User: A helix on this target, a RidA family protein from Cytophagia, presents a phenylalanine amid charged residues. How does my antibody Fv meet that site?

Target: MKSKIVTLALLALFCFSCEMEDDDHQETSKEVTRFDREGSSILKGVKVPAGADMYFASGIVANPKDASKPAGDRERFGDTYEQSVSALKRIEEYLGEEGLSLKDVVAMKVYVAPDPLNDNKPDFDGWFKAYAEFFNNETNPNKVARSTIGVYTLVNPDMLVEVEVRAVYP

Starting Fv: VH: EVQLVESGGGLVKPGGSLKLSCAASGFTFSDHYMSWVRQTPEKRLEWVAMIRYSGSEKYYPDSVKGRFTISRDNAKNTLYLQMSSLRSEDTAMYYCARSKSSSSLWYWGQGTLVTVSS VL: DIQMTQSPASQSASLGESVTITCLASQTIETALAWYQQKPGKSPQLLIYAASNLKDGVPSRFSGSGSGTKFSFKISSLQAEDFVSYYCQQYLRFVYTFGGGTKLEIK

Structure prediction before any mutation:
């Protein structure tokens, strides 16, 4: 008879331990995983954890460099490099309104139209120069998953680059 | 045919000044960034200045910043390099080149020699 | 500044051989790399841009490869006129820096 009482007391101790453990489960990490490639300016890919909030931005083009110039004047928006810098600054501003920064960007698509100052061909080097000023540097060490594509034209023919980003909220 | 012809090189004493010119023809000069690149006696190539197609922006390495001024006259199709406070290490062949904001150098002049010595 | 380390500084080879010249960038330059040829007494001339693209009129025996920090320039089946100097140059970030050069000499 006393052995059954001892068994019940041991079960009660285990039950108290179970009650204390039911909320010890830690939340899974919300951090993205960036699959890097050494020596490359872009990632192999990005893994976004389940339940992470994402920001899907519309494509962004440049602001005028000199708004006093008429449509079609190359001084109005500048070349592919200058437009790329403007677009990335605009993206940074819009991300900031969401409490995000460029460090939170995980993916990017880039559409590069023919540049009259590049023999009417896409000026990819101008885009790459701008990208390097905003990503994979001392200020922002992060790389992104990126596609860069030449296109026939953008909606406004004065536009030479359009940039679409995806970000993950921390 | 694209032509770039440098002039204004010569012998100058340390601390002196010199102004280089580059006459451009065979293309729409005002459509292009222009650059000065120098080659030292040791055959090292060094980019020394770049100017935007309108002239509104100018770029220099630290080695010449404050001593060299690039400029352009788009009406005369001419690029300039004003050099001051010259040093012996500025001795080089100076080339005019057509460039873009970020690109390789597709067209080079024949160069003008600058020698800085006492 | 992005340092470009070009090797070798000089290379001897015979007609019909192949040679490879290497440039290492101190940080990534993506594909923003050019290769120039310089004949004695002449200005440099562009051969390859964007790491691998031949300028129009450049013979197909010239080739370039690489991205990021390591780049190679190859001449297959060397011709007499190829025994001159070669330079790499990055143009991603100002200041646009050159490699130290490679003088190719005939054995």
């Amino acid at each position: 008879m006393k052995s059954k009482i001892v068994t019940l007391a041991l079960l009660a101790l285990f039950c108290f331990s179970c009650e204390m453990e039911d909320d010890d489960h830690q939340e899974t990490s919300k951090e993205v995983t960036r699959f890097d490639r050494e020596g490359s300016s872009i990632l192999k890919g990005v893994k976004v954890p389940a339940g992470a909030d994402m920001y899907f931005a519309s494509g962004i083009v440049a602001n005028p460099k000199d708004a006093s110039k008429p449509a079609g004047d190359r001084e109005r928006f500048g070349d592919t490099y200058e437009q790329s810098v403007s677009a990335l600054k605009r993206i940074e501003e819009y991300l900031g309104e969401e409490g995000l920064s460029l460090k939170d960007v995980v993916a990017m698509k880039v559409y590069v139209a023919p540049d009259p100052l590049n023999d009417n061909k896409p000026d990819f080097d101008g885009w790459f120069k701008a990208y390097a000023e905003f990503f994979n540097n001392e200020t922002n060490p992060n790389k992104v998953a990126r596609s860069t594509i030449g296109v026939y034209t953008l909606v406004n023919p004065d536009m030479l680059v359009e940039v679409e980003v995806r970000a993950v909220y921390p | 045919e694209v032509q770039l012809v440098e002039s204004g090189g010569g012998l100058v004493k340390p601390g002196g000044s010199l102004k280089l010119s580059c006459a451009a023809s065979g293309f729409t000069f005002s459509d292009h960034y222009m650059s000065w690149v120098r080659q030292t006696p040791e055959k090292r190539l060094e980019w020394v200045a770049m100017i935007r197609y309108s002239g509104s922006e100018k770029y220099y390495p630290d080695s010449v910043k404050g001593r060299f001024t690039i400029s352009r006259d788009n009406a005369k199709n001419t690029l300039y390099l004003q050099m001051s406070s010259l040093r012996s290490e500025d001795t080089a062949m100076y080339y005019c080149a057509r460039s873009k904001s970020s690109s390789s150098l597709w067209y080079w002049g024949q160069g003008t020699l600058v020698t800085v010595s006492s | 500044d992005i340092q470009m380390t070009q090797s070798p500084a000089s290379q001897s080879a015979s007609l019909g051989e192949s040679v490879t010249i290497t440039c290492l960038a101190s940080q990534t330059i993506e594909t923003a790399l050019a290769w120039y040829q310089q004949k004695p007494g002449k200005s440099p001339q562009l051969l390859i841009y964007a790491a691998s693209n031949l300028k129009d009129g450049v013979p197909s025996r010239f080739s370039g490869s690489g991205s990021g920090t390591k780049f190679s320039f190859k001449i297959s089946s060397l011709q007499a006129e190829d025994f001159v100097s070669y330079y790499c140059q990055q143009y991603l970030r100002f200041v646009y820096t050159f490699g130290g050069g490679t003088k190719l000499e005939i054995k």

Reply: All structures and outcomes here are computed predictions, not laboratory measurements. HC and LC mark the binder's heavy and light chains, each numbered sequentially.

That phenylalanine, target Phe128, lies against LC Glu30 and Leu92. On the heavy side, HC Arg52 forms salt bridges with target Glu75 and Glu82, while HC Glu57 pairs with target Lys65.

User: Would you expect LC E30D/R93G to help this binder engage the target?

Reply: Yes, it is predicted to help. In CDR-L1, the shorter Asp30 keeps a hydrogen bond to target Ser41 but gives up Phe128 and a salt bridge with Arg146. In CDR-L3, Gly93 loses arginine's hold on target Ala132. Meanwhile, HC Ser102 gains hydrogen bonds to target Lys129, and LC Phe94 meets target Tyr81, so removing bulk may let the loops settle. This becomes the working design.

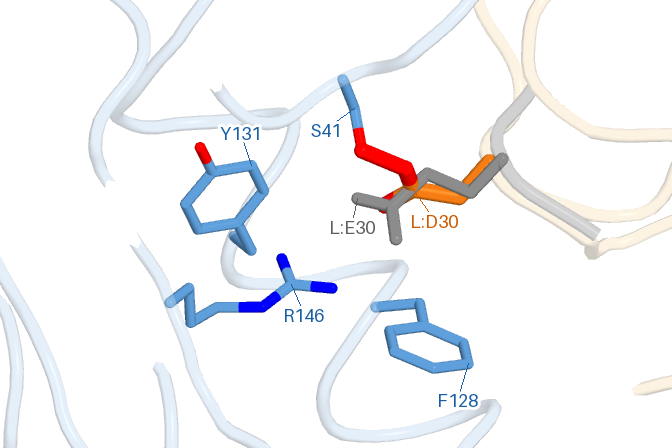
LC E30D near target Ser41, Phe128 and Arg146, with the old side chain gray, the new one orange and target residues blue. Here and below, any dashes link polar atoms that lie close in one sampled model; the text goes by what most predictions agree on, which may be fewer bonds.

User: Assume HC K100S/S103D and LC F94D are introduced. Is binding predicted to drop?

Reply: Yes, it is predicted to drop sharply. In the working design, HC Lys100 and Ser103 in CDR-H3 touch target Asn118 and Asp125 respectively, and LC Phe94 rests on target Tyr81 and Lys129. The variant has no reliable placement, so lost aromatic packing and repulsion from Asp125 are only possible causes.

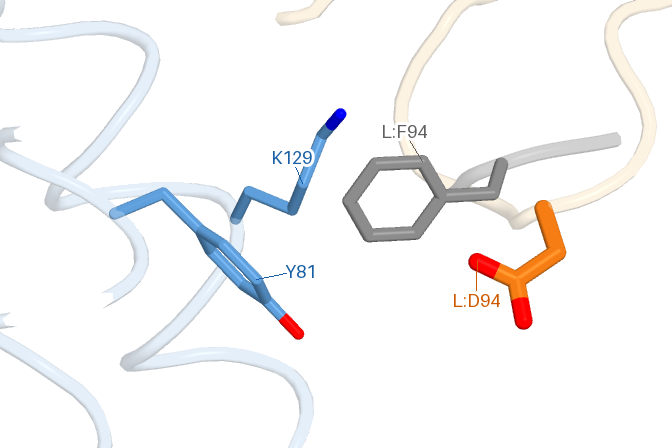
LC F94D laid onto the earlier pose, beside target Tyr81 and Lys129.

User: What's HC S102Y with LC D30A/T31M likely to do to binding?

Reply: Likely diminish it. HC Tyr102 lies against target Asp125 and Lys129 without serine's hydrogen bonds to that lysine. LC Ala30 trades its bond to target Ser41 for contact with Ala132, and LC Met31 now touches Ser41. The added packing may not repay the lost polar contacts.

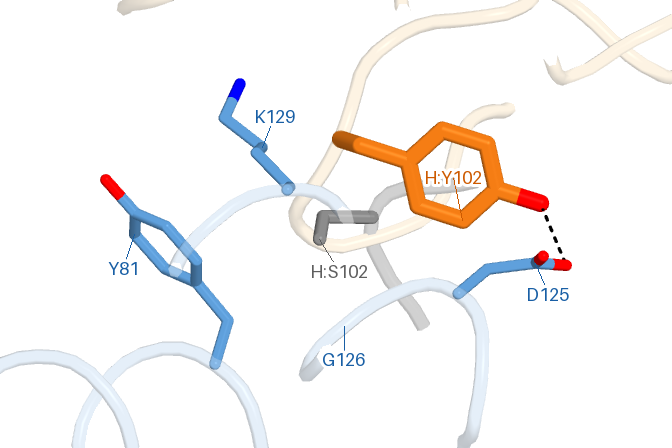
HC S102Y near target Tyr81, Asp125 and Lys129.

User: HC R52E with LC D30L/F94R: good idea or bad idea for binding?

Reply: Bad idea by the predictions, with a steep drop and no dependable pose. In CDR-H2, Glu52 would put an acid where arginine pairs with target Glu75 and Glu82. LC Leu30 lacks the group that bonds to target Ser41, and LC Arg94 would bring positive charge near target Lys129. Any of these could contribute.

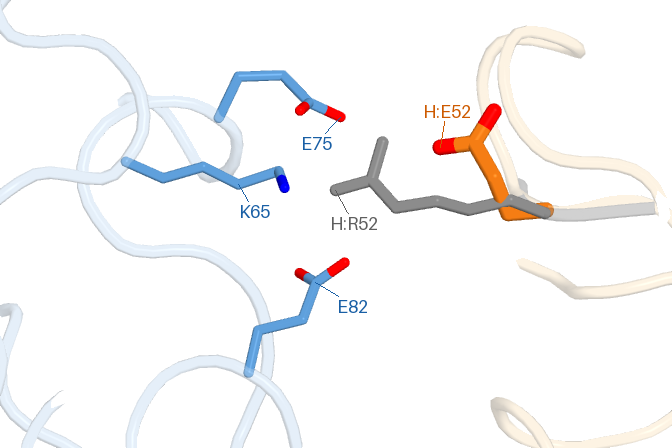
HC R52E laid onto the earlier pose, beside target Lys65, Glu75 and Glu82.

User: Does LC L92Y/G93I disrupt association with the target?

Reply: Yes, modelled association is severely disrupted. LC Tyr92 touches target Ala132, as leucine does, and LC Ile93 joins it there. HC Ser102 loses its bonds to target Lys129, and LC Phe94 leaves target Tyr81. Those contacts appear alongside Gly93 in the first trial, which suggests that bulk here unsettles neighboring residues.

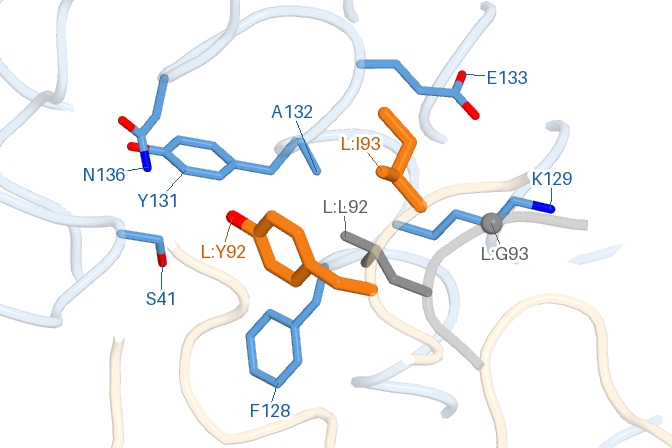
LC L92Y/G93I near target Phe128, Lys129, Ala132 and Glu133.

User: What happens to affinity when HC Y53F/K100N is introduced?

Reply: Predicted affinity falls. HC Phe53 still touches target Asp79 but lacks the hydroxyl that bonds to Glu82. HC Asn100 exchanges contact with target Asn118 for a hydrogen bond to Asp119. The pose shifts, and HC Arg52 loses its salt bridge with target Glu75, so a looser hold on this acidic patch may be the cost.

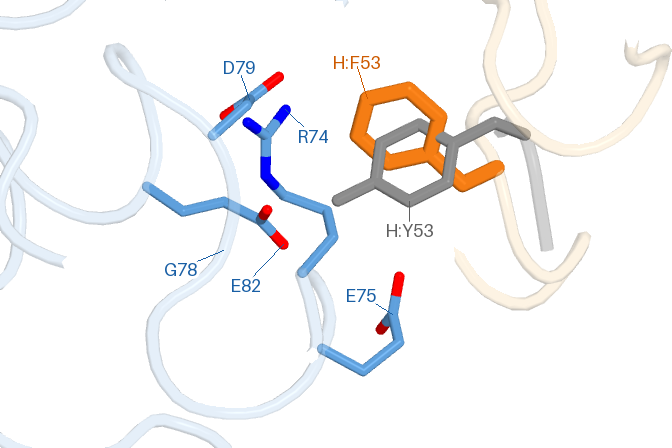
HC Y53F near target Arg74, Asp79 and Glu82.

User: Would you expect HC K100Y with LC T31I/Y49H to help engagement?

Reply: Yes, the predictions say it should. HC Tyr100 keeps contact with target Asn118, adds a hydrogen bond to it and reaches Asp123. LC Ile31 sets a hydrophobic side chain against target Phe128, which threonine only grazes. In the framework, LC His49 bonds to target Asp125 where tyrosine has no stable partner, although LC Tyr91 lets go of that aspartate. No mutation can be credited alone, and all three join the working design.

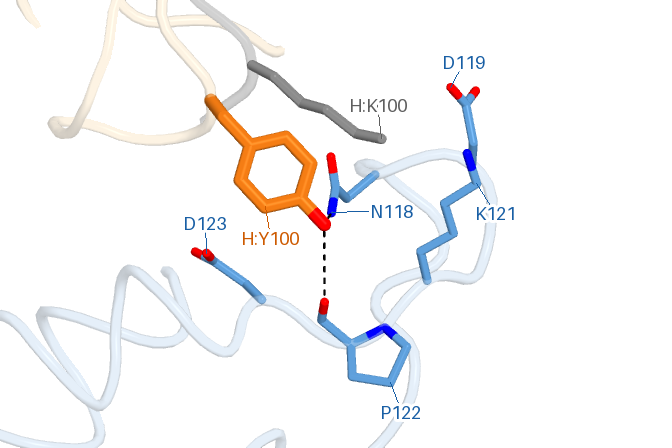
HC K100Y near target Asn118, Asp119 and Asp123.

User: Assume HC R52K/S103K and LC Y91N are introduced. Is binding predicted to drop?

Reply: Yes, a large drop is predicted. HC Lys52 keeps both salt bridges but stops packing against target Lys65. HC Lys103 gains a salt bridge with target Asp123 and presses against Asp125, Gly126 and Lys129. LC Asn91 retains its backbone bond to Lys129, but HC Ser102 loses its bonds there. Crowding is plausible, though the contacts hardly explain the size of the loss.

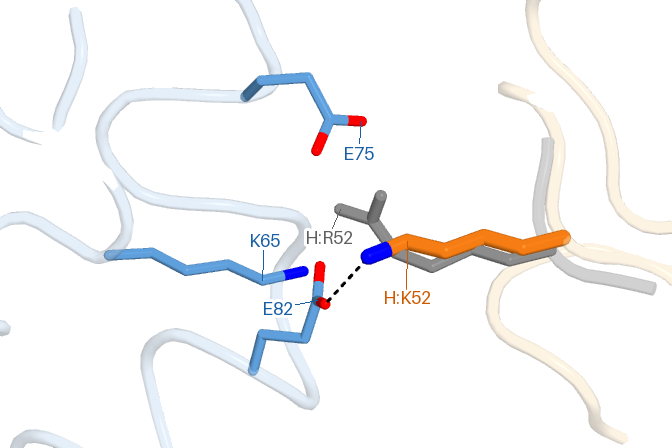
HC R52K beside target Lys65, Glu75 and Glu82.

User: What's HC E57K with LC H49Y likely to do?

Reply: Likely diminish binding greatly. Reversing the charge at HC position 57 in CDR-H2 removes the salt bridge with target Lys65. LC Tyr49 gives up histidine's bond to target Asp125 and merely brushes Lys121. The pose moves, perhaps because two polar anchors go at once.

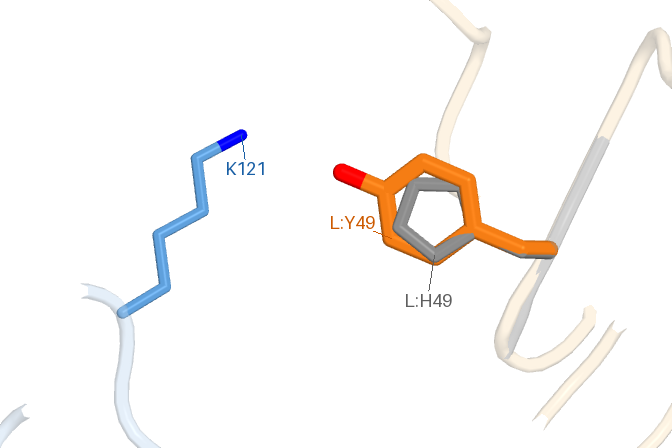
LC H49Y near target Lys121, with the old binder laid onto the new pose.

User: HC D31N with LC T28P: good idea or bad idea?

Reply: Good idea, as predicted affinity rises. In CDR-H1, Asn31 keeps contact with target Leu117 and adds a bond to its backbone, plausibly because an amide can donate a hydrogen bond. LC Pro28 loses threonine's bond to the backbone of target Asn136 but extends its packing from Asn137 to Glu138. LC Asp30 also settles against Asn136. Both mutations enter the working design.

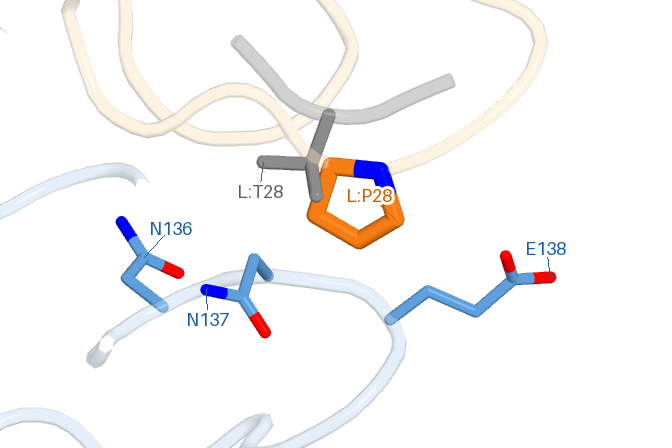
LC T28P beside target Asn136, Asn137 and Glu138.

User: Does LC P28L/D30Q/L92F disrupt association?

Reply: Yes, severe disruption is predicted. LC Leu28 loses target Glu138, and LC Phe92 loses target Glu133. LC Gln30 bonds to the target backbone at Ala132, Phe135 and Asn136, but lacks aspartate's backbone-to-backbone bond with Asn136. Larger side chains may spoil a close fit here.

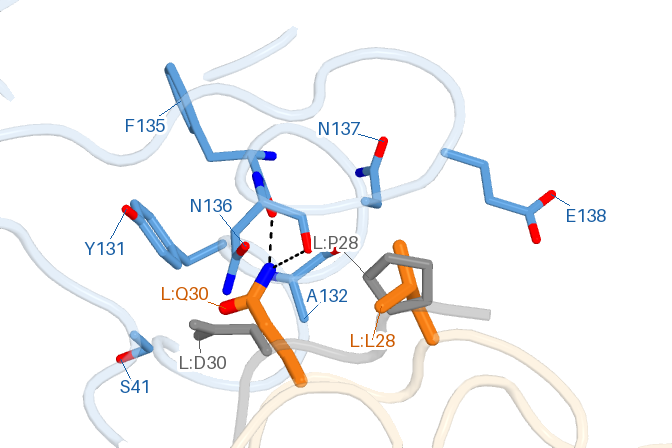
LC P28L/D30Q near target Ala132, Asn136, Asn137 and Glu138.

User: What happens to affinity with HC Y33H/Y100A?

Reply: Computed affinity falls steeply. In the working design, HC Tyr100 now bonds to target Arg74 and Asp115 and lies against Asn118 and Asp123. Alanine reaches none of them. In CDR-H1, His33 bonds to target Asp79 instead of tyrosine's partner, Glu82. Losing Tyr100 looks costly, but this trial does not isolate it.

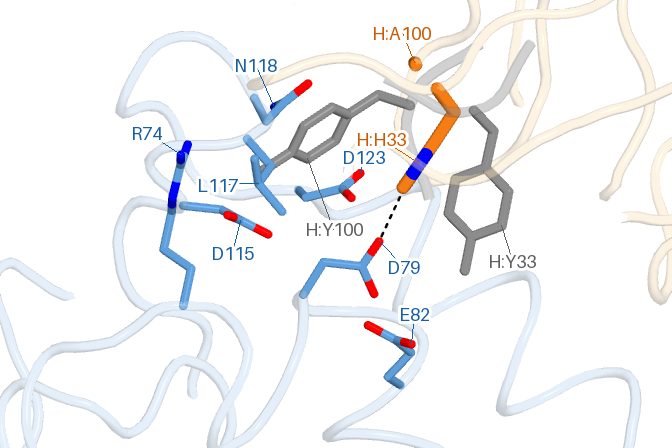
HC Y33H/Y100A near target Arg74, Asp79, Glu82 and Asp115.

User: Would you expect HC N31Q/W106H with LC D30Q to help engagement?

Reply: No, it is expected to hinder engagement greatly. HC Gln31 still touches target Leu117 but loses the bond to its backbone, and LC Gln30 again lacks the backbone pairing with target Asn136. HC His106 in CDR-H3 forfeits only a faint contact with target Asp125. Each glutamine may be a carbon too long.

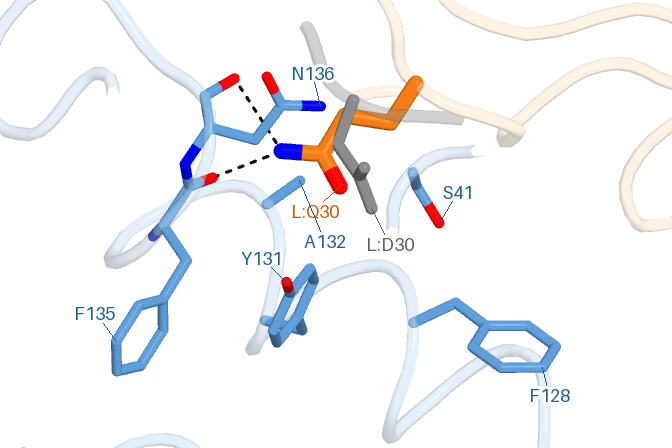
LC D30Q near target Tyr131, Ala132, Phe135 and Asn136.

User: Assume HC N31D and LC D30E are introduced. Is binding predicted to drop?

Reply: Yes, it is predicted to drop. Both restore starting residues. HC Asp31 loses the bond to the backbone of target Leu117. LC Glu30 leaves target Tyr131, Ala132 and Asn136 for Ser41, Phe128 and a salt bridge with Arg146. The pose shifts, and HC Tyr33 and Tyr53 lose their bonds to target Glu82. The recovered salt bridge apparently cannot compensate.

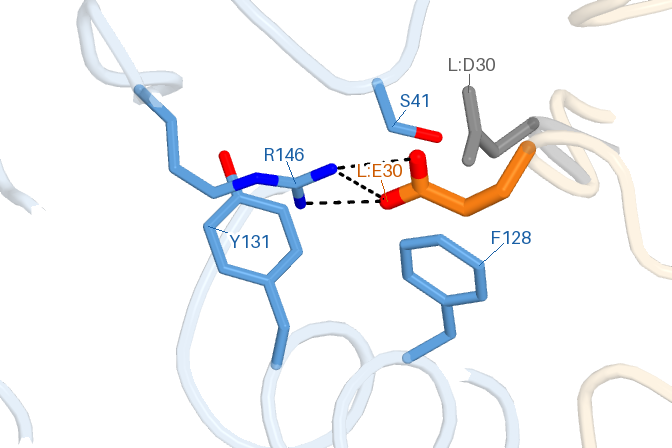
LC D30E near target Ser41, Phe128 and Arg146, with the old binder laid onto the new pose.

User: Which design comes out best?

Reply: The working design with HC D31N/K100Y and LC T28P/E30D/T31I/Y49H/R93G. It is predicted to bind far better than the start, with a confidently modelled interface.

Final Fv: VH: EVQLVESGGGLVKPGGSLKLSCAASGFTFSNHYMSWVRQTPEKRLEWVAMIRYSGSEKYYPDSVKGRFTISRDNAKNTLYLQMSSLRSEDTAMYYCARSYSSSSLWYWGQGTLVTVSS VL: DIQMTQSPASQSASLGESVTITCLASQPIDIALAWYQQKPGKSPQLLIHAASNLKDGVPSRFSGSGSGTKFSFKISSLQAEDFVSYYCQQYLGFVYTFGGGTKLEIK

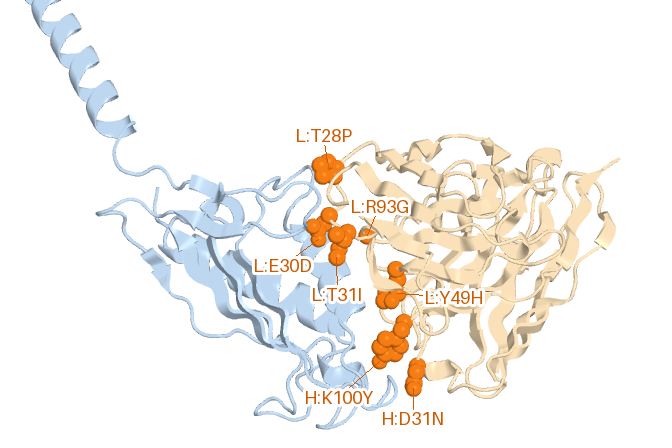
The final complex, with the target pale blue, the binder pale orange and side chains that differ from the start as orange spheres.

User: What does this target want from a binder?

Reply: The predictions favor complementary charges on the heavy chain, with HC Arg52 facing target Glu75 and Glu82, and HC Glu57 facing target Lys65. They also favor hydrogen-bonding tyrosines, at HC 33 and 53 for target Glu82 and at HC 100 for target Arg74 and Asp115.

Compact polar residues suit the close contacts: HC Asn31 at target Leu117, HC Ser102 at target Lys129, LC Asp30 at target Asn136 and LC His49 at target Asp125. Nonpolar packing comes from LC Ile31 on target Phe128, LC Phe94 on target Tyr81, LC Leu92 on target Ala132 and LC Pro28 on target Asn137 and Glu138.

Because the mutations come in groups, each preference is an inference. Taken together, the predictions favor keeping LC Gly93 small and avoiding charge reversals in CDR-H2, longer side chains at HC 31 or LC 30, aromatics at LC 92, and charges at HC 103 or LC 94.